Editing a nanobody against a RelE/StbE family toxin

An aspartate on a helix of the target, an addiction module toxin of the RelE/StbE family, takes hydrogen bonds from three consecutive residues of our starting nanobody.

Target sequence: MPDLEWKARAIADRLTIVDYISDDNPDVAQAFKDEIESKASKLPENAKIYRPGRVDGTREMVVRANYIVVYAENSKVVTILRVLHAALQWP

Starting nanobody: QLQLVESGGGLVQAGGSLRLSCTASGSIRSAGWFRQGPGKEREFVAVIGWRTGSTYYVDSVKGRFTISRDNAKNTLYLQMNSLKSEDTAVYYCAANARYSGFASYWGKGTRVTVSS

The predicted pose of the binder on its target:
Amino acid sequence: MPDLEWKARAIADRLTIVDYISDDNPDVAQAFKDEIESKASKLPENAKIYRPGRVDGTREMVVRANYIVVYAENSKVVTILRVLHAALQWP
Amino acid sequence: QLQLVESGGGLVQAGGSLRLSCTASGSIRSAGWFRQGPGKEREFVAVIGWRTGSTYYVDSVKGRFTISRDNAKNTLYLQMNSLKSEDTAVYYCAANARYSGFASYWGKGTRVTVSS
């Protein structure tokens, strides 16, 4: 089973989103943080479950309909690259 | 439109300290520091949640750098201690005004050179 790695930029993305949601509703922000961490922690169990992303070599996991976790995977590691709002134009 | 102006860069000896500042022209929802060393890609350094004050650092600076903010002054700081030659870079302030996932606004950068 591959390891799970979070790039520092993805952790920063997550922190800024949680902080943004907290401005409106702290309980919703905590629930979001818990859900994204839980779903990401399960990716090594079936890393190919989500469809290929808009960037070659990546996949995209949708969270709460309006956030996307961008990750890459190989046989040794699943790497979380970014966490983005779905409405954001990216890359 | 948010404008960001960095200051505080300069030449410093290895093991020394330097404090960077970044003043924003308006409201901020998140802010952070990135850096670009010679011949390298721009890399994340540190982020602070503007409301909560929660922080996160890239491993290479953890324990040596401290990000902070002054909400009343719309100012972001980076205290850099125990500087190493590999910290030599142009440091960029970056911020978001509405939501996060990207650093939408960037300063022009301030140069930090760490000499041995």
């Amino acid at each position: 089973m591959p390891d799970l790695e979070w790039k520092a930029r993805a952790i920063a993305d997550r922190l800024t989103i949680v902080d943004y949601i907290s401005d409106d509703n702290p309980d919703v922000a905590q629930a979001f943080k818990d859900e994204i961490e839980s779903k990401a922690s399960k990716l090594p169990e079936n890393a190919k479950i989500y469809r290929p992303g808009r960037v070659d070599g990546t996949r995209e996991m949708v969270v709460r309909a309006n956030y996307i976790v961008v990750y890459a995977e190989n046989s040794k590691v699943v790497t979380i690259l970014r966490v983005l709002h779905a409405a954001l134009q990216w890359p | 439109q948010l404008q960001l102006v960095e200051s505080g860069g300069g030449l410093v000896q290895a093991g020394g300290s330097l404090r960077l500042s970044c003043t924003a022209s308006g409201s901020i929802r998140s802010a952070g520091w990135f850096r670009q060393g010679p011949g390298k890609e721009r890399e994340f350094v540190a982020v602070i949640g503007w409301r909560t004050g929660s922080t996160y650092y890239v491993d290479s600076v953890k324990g040596r750098f401290t990000i902070s903010r002054d909400n009343a002054k719309n100012t972001l700081y980076l205290q850099m201690n125990s500087l190493k030659s590999e910290d030599t870079a142009v440091y960029y302030c970056a911020a978001n005004a509405r939501y996060s996932g990207f650093a939408s606004y960037w300063g022009k950068g301030t140069r930090v050179t760490v000499s041995s």

Numbering runs sequentially along each chain, without an antibody scheme. The aspartate is target Asp19, held by binder Trp50, Arg51 and Thr52. The site spans the target's helix from Ala8 to Asp23, plus a strand and loop from Arg82 to Gln89. Each step edits the current lead, the best design so far. All structures and binding effects here are computed, and only experiments could confirm them.

Should the pair Arg29 to Asn and Tyr99 to Gly be avoided in the starting binder?

Result: Yes, predicted binding drops. Asn29 still rests against target Tyr20 but, being neutral, cannot keep arginine's salt bridge to Asp23. Gly99 gives up the tyrosine's packing against target Tyr20 and His85. Either loss could be responsible.

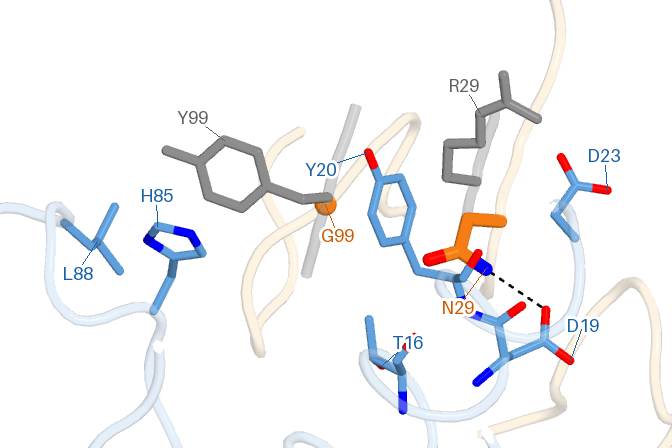
Arg29 to Asn and Tyr99 to Gly near target Tyr20, Asp23 and His85, with old side chains gray, new ones orange and target residues blue. These views use one predicted model apiece and draw its polar contacts as dashes; the description keeps to bonds found in a majority of the models.

Suppose Arg51 to Ile and Ala103 to Pro are introduced. What happens to binding?

Result: It probably weakens greatly, and the variant cannot be placed reliably on the target. In the current lead, Arg51 bonds through its backbone to target Asp19 and leans on Asp23, while Ala103 grazes target Arg9. Losing positive charge beside two acids may hurt, as may proline's rigidity.

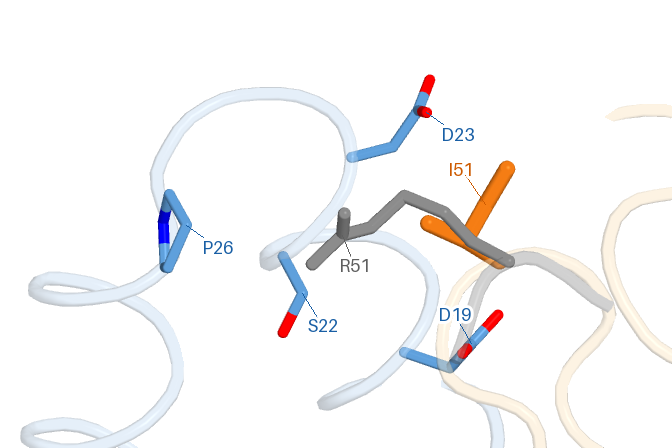
Arg51 to Ile, overlaid on the earlier pose, near target Asp19 and Asp23.

Do Arg29 to Ser and Ser54 to Arg affect how the nanobody binds?

Result: They seem to: predicted binding weakens sharply, with no dependable pose. Ser29 cannot form the salt bridge to target Asp23, and arginine may be too bulky where Ser54 meets target Leu15.

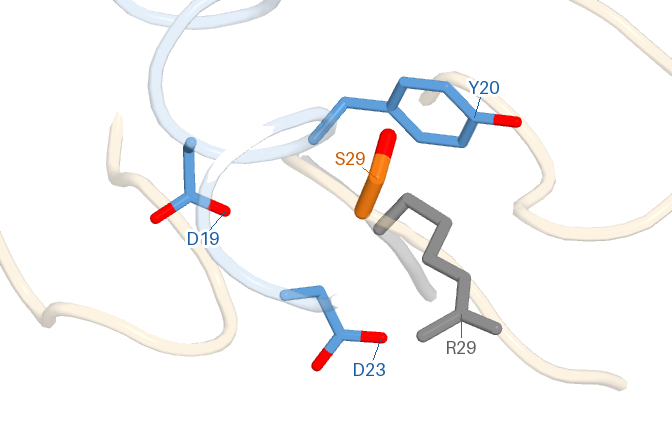
Arg29 to Ser beside target Asp19, Tyr20 and Asp23.

Is Ser54 to Lys, with Gly101 to Gln, a gain in affinity?

Result: No, expected affinity falls far, and the new contacts are uncertain. Again a long, charged side chain replaces the serine beside hydrophobic target Leu15. But Gly101 lightly brushes the target's helix, strand and loop, so glutamine may also fit poorly.

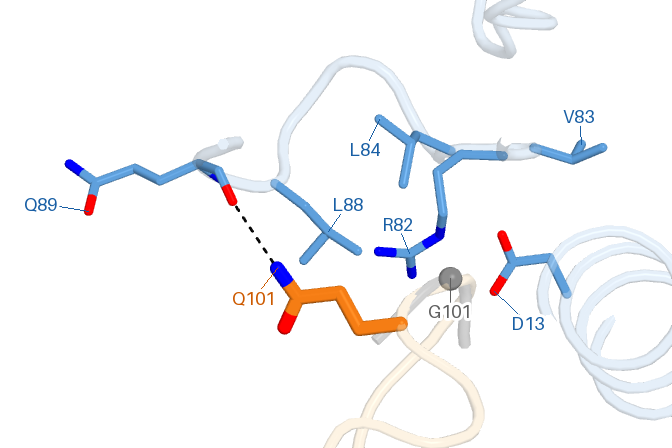
Gly101 to Gln near target Asp13, Leu84 and Leu88.

How does a variant with Arg29 to Ile and Ser100 to Gln fare against the current lead?

Result: It is predicted to fare worse. Ile29 packs against target Thr16 and Tyr20 but forfeits the salt bridge. Gln100 only skims target Leu88, where serine has no steady contact. Binder Ser30 gains a hydrogen bond to target Thr16, while binder Val47 loses its packing against target Leu15. The losses apparently outweigh the gains.

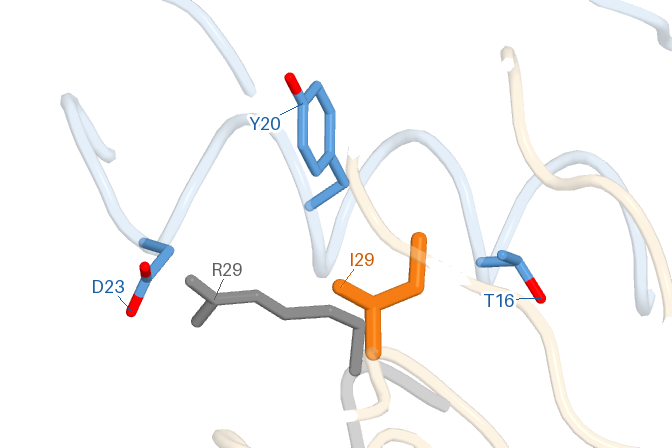
Arg29 to Ile with target Thr16, Tyr20 and Asp23.

Might Arg51 to Thr and Phe102 to Thr make this a weaker binder?

Result: Yes, a weaker one as modelled. Thr51 keeps the backbone bond to target Asp19 and adds a hydrogen bond to Asp23. Thr102, however, scarcely reaches target Leu88, whereas the phenyl ring covers Arg82, Leu84 and Leu88. That lost packing is the likelier cost.

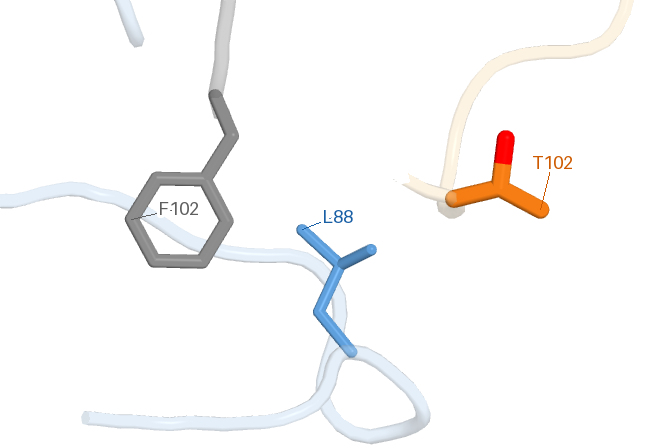
Phe102 to Thr beside target Leu88, with the old binder overlaid on the new pose.

Should we avoid Val47 to Leu together with Arg51 to Ile?

Result: Yes, computed binding drops steeply, leaving no trustworthy pose. Val47 fits against target Ala12 and Leu15, where leucine's extra carbon may crowd the helix. Ile51 has already appeared in one large drop, though, so we cannot single out the leucine.

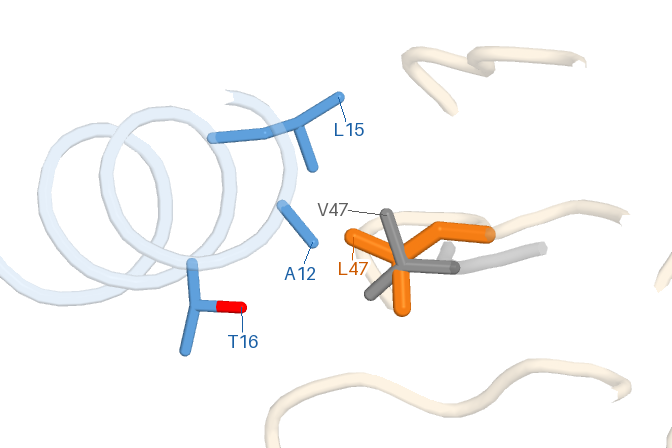
Val47 to Leu near target Ala12, Leu15 and Thr16.

Suppose we introduce Trp50 to Ser and Ser100 to Thr. What follows?

Result: Binding is expected to weaken. Ser50 keeps the backbone bond to target Asp19 and adds another hydrogen bond to it, and Thr100 gains packing against target Leu88. Yet binder Thr52 loses a hydrogen bond to that aspartate, so the two hydroxyls at 50 and 52 may be competing.

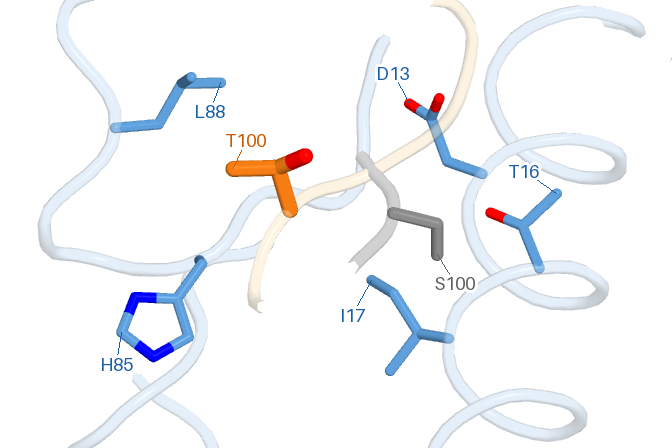
Ser100 to Thr near target Thr16, His85 and Leu88.

Does making Gly49 to Met and Tyr56 to Thr affect binding?

Result: It seems to: modelled binding is far weaker, and no clear pose emerges. Gly49 lies just within reach of target Leu15 and Asp19, perhaps with no room for a side chain. Threonine probably cannot replace the tyrosine ring against target Ala8 and Ile11.

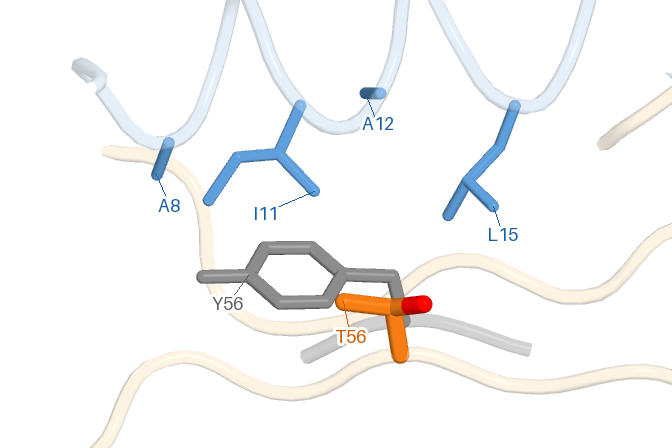
Tyr56 to Thr beside target Ala8 and Ile11.

Do Arg98 to Lys and Phe102 to Met raise affinity?

Result: No, they greatly reduce predicted affinity, and the binder's placement becomes uncertain. Arg98 only grazes target Tyr20, while Phe102 packs against the target's strand and loop. Flexible methionine may be a poor substitute for a flat ring there.

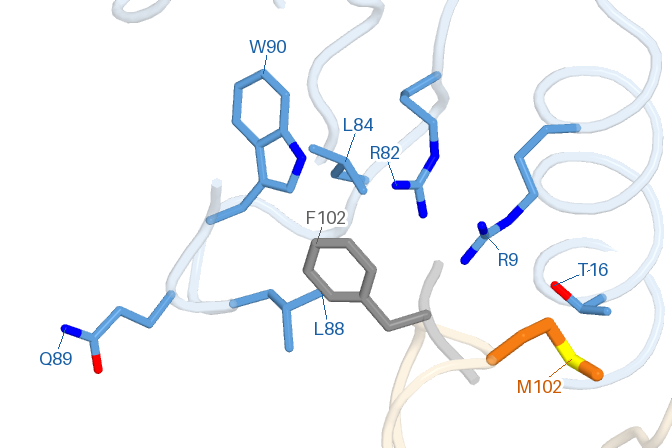
Phe102 to Met, overlaid on the earlier pose, near target Arg82, Leu84 and Leu88.

How does Arg51 to His with Phe102 to Met compare with the current lead?

Result: Far worse, by prediction, with no reliable contacts to inspect. A second large drop involving Met102 adds suspicion, but histidine, shorter and mostly neutral, may also suit target Asp19 and Asp23 less than arginine does.

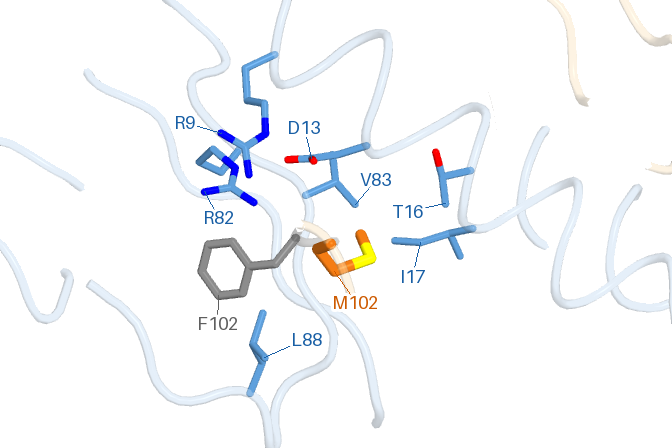
Phe102 to Met among target Arg9, Thr16, Arg82 and Leu88.

Would you say Ser30 to Thr and Arg51 to Lys make a weaker binder?

Result: Yes, much weaker in the computation, which settles on no convincing pose. Both edits are conservative, and the old contacts do not explain so large an effect. Ser30 lies against target Thr16, where an added methyl might be awkward.

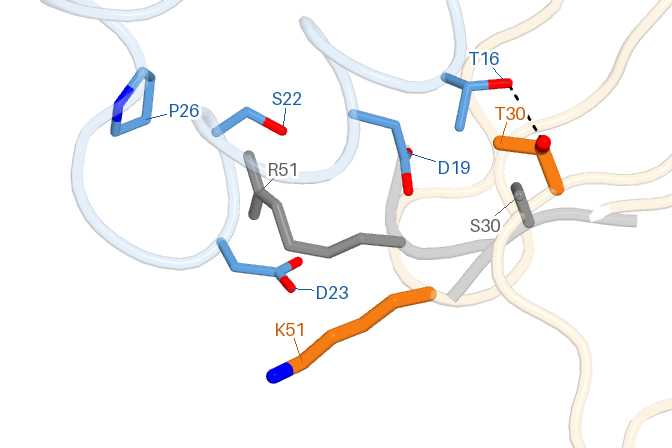
Ser30 to Thr and Arg51 to Lys near target Thr16, Asp19 and Asp23.

Should Gly49 to Tyr with Ser100 to Trp be avoided?

Result: Yes, predicted binding drops heavily and the pose is unresolved. Ser100 has no steady contact to lose. Both variants that enlarge Gly49 fare badly, hinting at tight space beside target Leu15 and Asp19, though neither isolates that edit.

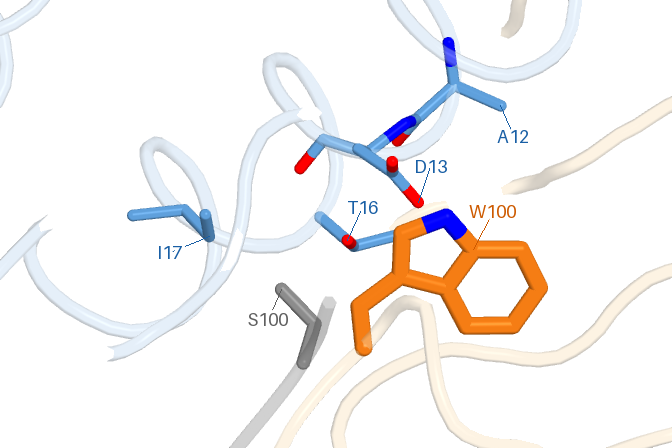
Ser100 to Trp, overlaid on the earlier pose, near target Asp13, Thr16 and Ile17.

Suppose the edits are Arg98 to Asn and Ala103 to Leu. What happens then?

Result: Binding is expected to weaken greatly, with no credible bound arrangement. The original residues make only glancing contact with target Tyr20 and Arg9, respectively, which explains little. They may instead help shape the binder's loop.

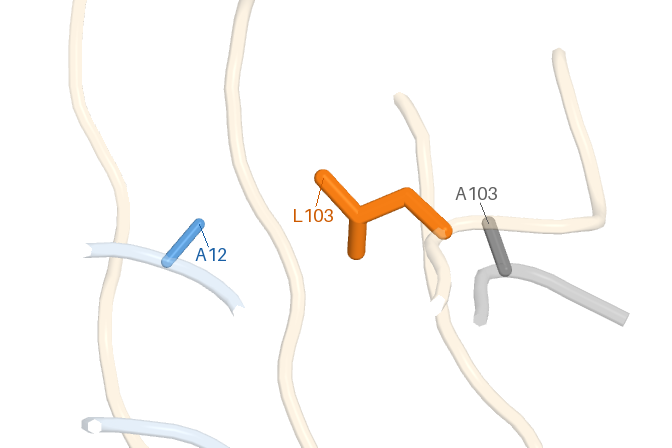
Ala103 to Leu beside target Ala12.

Tell me, do Trp50 to Phe and Gly101 to Asn affect binding?

Result: They seem to: predicted binding improves, and this variant becomes the current lead. Where glycine only brushes the surface, Asn101 packs against target Leu84 and Leu88 and hydrogen bonds to the backbone of His85. Binder Phe102 also gains a backbone bond to target Arg82. Meanwhile Phe50 loses the backbone bond to target Asp19, and binder Arg29 loses its salt bridge.

A short amide suits exposed backbone, so Asn101 is the plausible source of the gain, although the edits come together. The earlier glutamine may be too long, or may suffer from its partner edit.

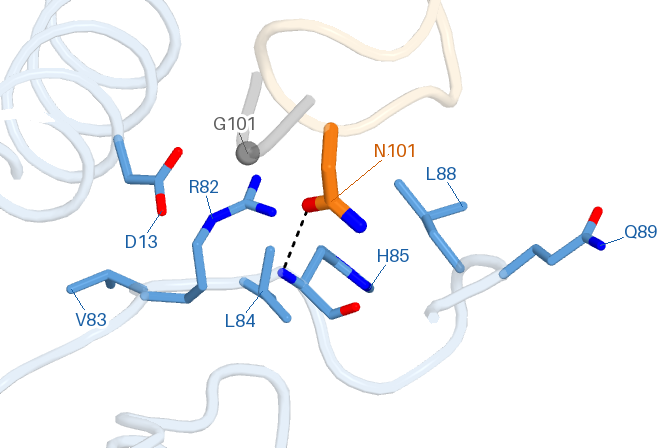
Gly101 to Asn with target Arg82, Leu84, His85 and Leu88.

On this current lead, are Arg29 to Asn and Tyr99 to Gly a gain in affinity?

Result: Yes, computed affinity improves, and both edits are carried forward. The same pair costs a salt bridge and aromatic packing in the first step, but here both are already gone. Asn29 rests on target Tyr20 as arginine does, and position 99 merely skims target Leu88 before and after. This suggests why the penalty disappears, though the contacts do not explain the gain.

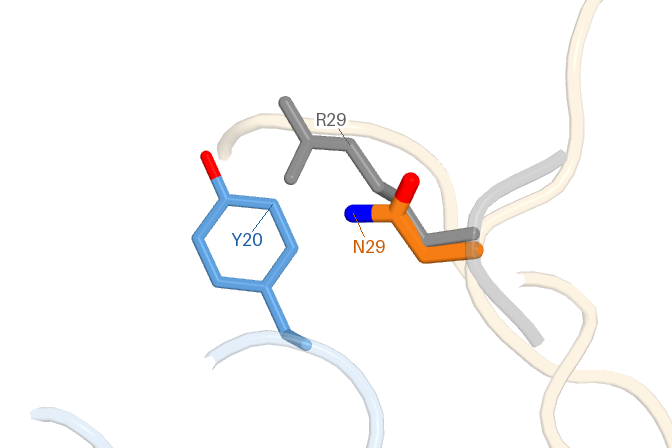
Arg29 to Asn beside target Tyr20.

How does Asn29 to Asp with Thr52 to Asp fare against the current lead?

Result: It is predicted to fare far worse, without a well-defined pose. Thr52 packs against target Asp19 and bonds to it through both backbone and side chain, so an aspartate there would probably be repelled. Asp29 adds further negative charge at the contact with target Tyr20, near Asp23.

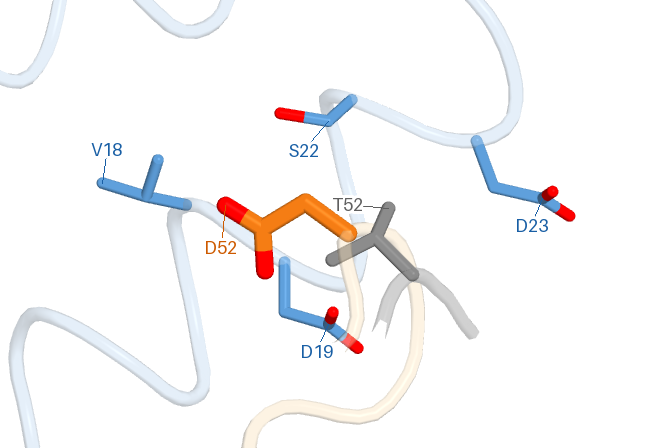
Thr52 to Asp, overlaid on the earlier pose, near target Asp19, Ser22 and Asp23.

Might Arg51 to Lys and Ser100 to Tyr make the binder weaker?

Result: Not weaker, just about equivalent as modelled, so the current lead stays. Lys51 keeps the backbone bond to target Asp19, shifts its packing from Tyr20 to Asp19 and forms a salt bridge with Asp23. Tyr100, like serine, hardly reaches target Leu88. Binder Arg98 gains packing against target Tyr20, while binder Phe102 loses its bond to target Arg82, so the changes may cancel.

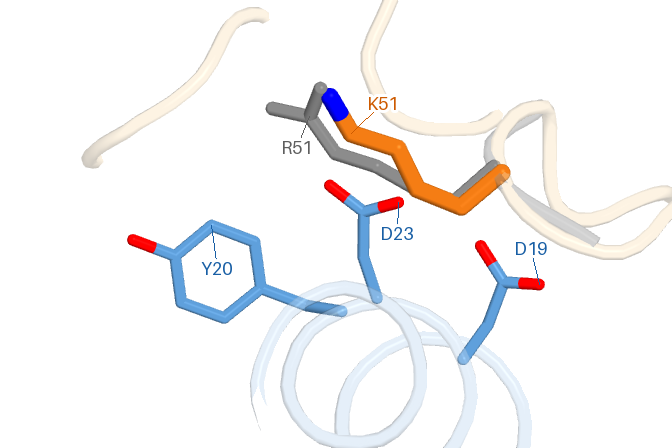
Arg51 to Lys with target Asp19, Tyr20 and Asp23.

The best design overall carries Arg29 to Asn, Trp50 to Phe, Tyr99 to Gly and Gly101 to Asn. It is predicted to bind far better than the start, with moderate confidence in its interface.

Final sequence: QLQLVESGGGLVQAGGSLRLSCTASGSINSAGWFRQGPGKEREFVAVIGFRTGSTYYVDSVKGRFTISRDNAKNTLYLQMNSLKSEDTAVYYCAANARGSNFASYWGKGTRVTVSS

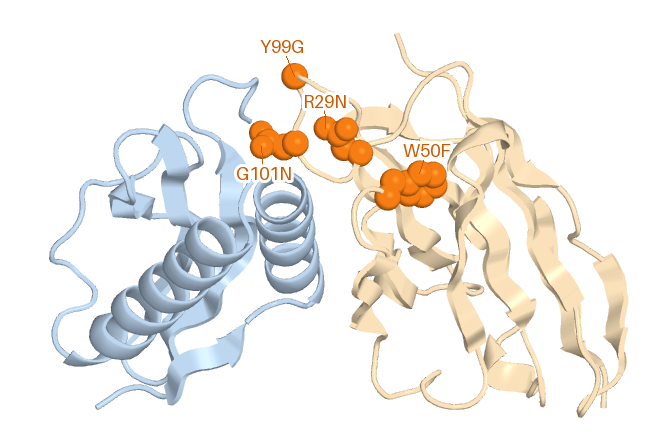
The whole final complex, with the target pale blue, the binder pale orange and side chains that differ from the start as orange spheres.

What, then, does this target want? At its acidic Asp19 and Asp23, the predictions favor backbone hydrogen bonds from binder positions 51 and 52, with threonine's hydroxyl at 52 and a long, positive side chain at 51. Arginine serves there, and lysine looks comparable in one of two settings. At the target's strand and loop, they favor a short amide at binder 101, reaching the backbone of target His85. Beside it they favor Phe102, whose ring finally lies on target Ala12 and Thr16 while its backbone bonds to Arg82.

Along the helix, the favored design keeps aromatic Phe34, Phe44 and Tyr56 against target Ala8 through Ala12, and compact Ser30, Val47 and Ser54 against target Ala12, Leu15 and Thr16. Binder Asn29 suffices against target Tyr20 once the salt bridge is gone.

The predictions disfavor variants with bulk at binder 49, long charged residues at 54, acids at 29 and 52, or replacements for Phe102 or Ala103. Every step pairs two edits, so these warnings about single positions remain inferences. They also depend on the surrounding design, since the same pair of edits can lower predicted binding in one binder and raise it in another.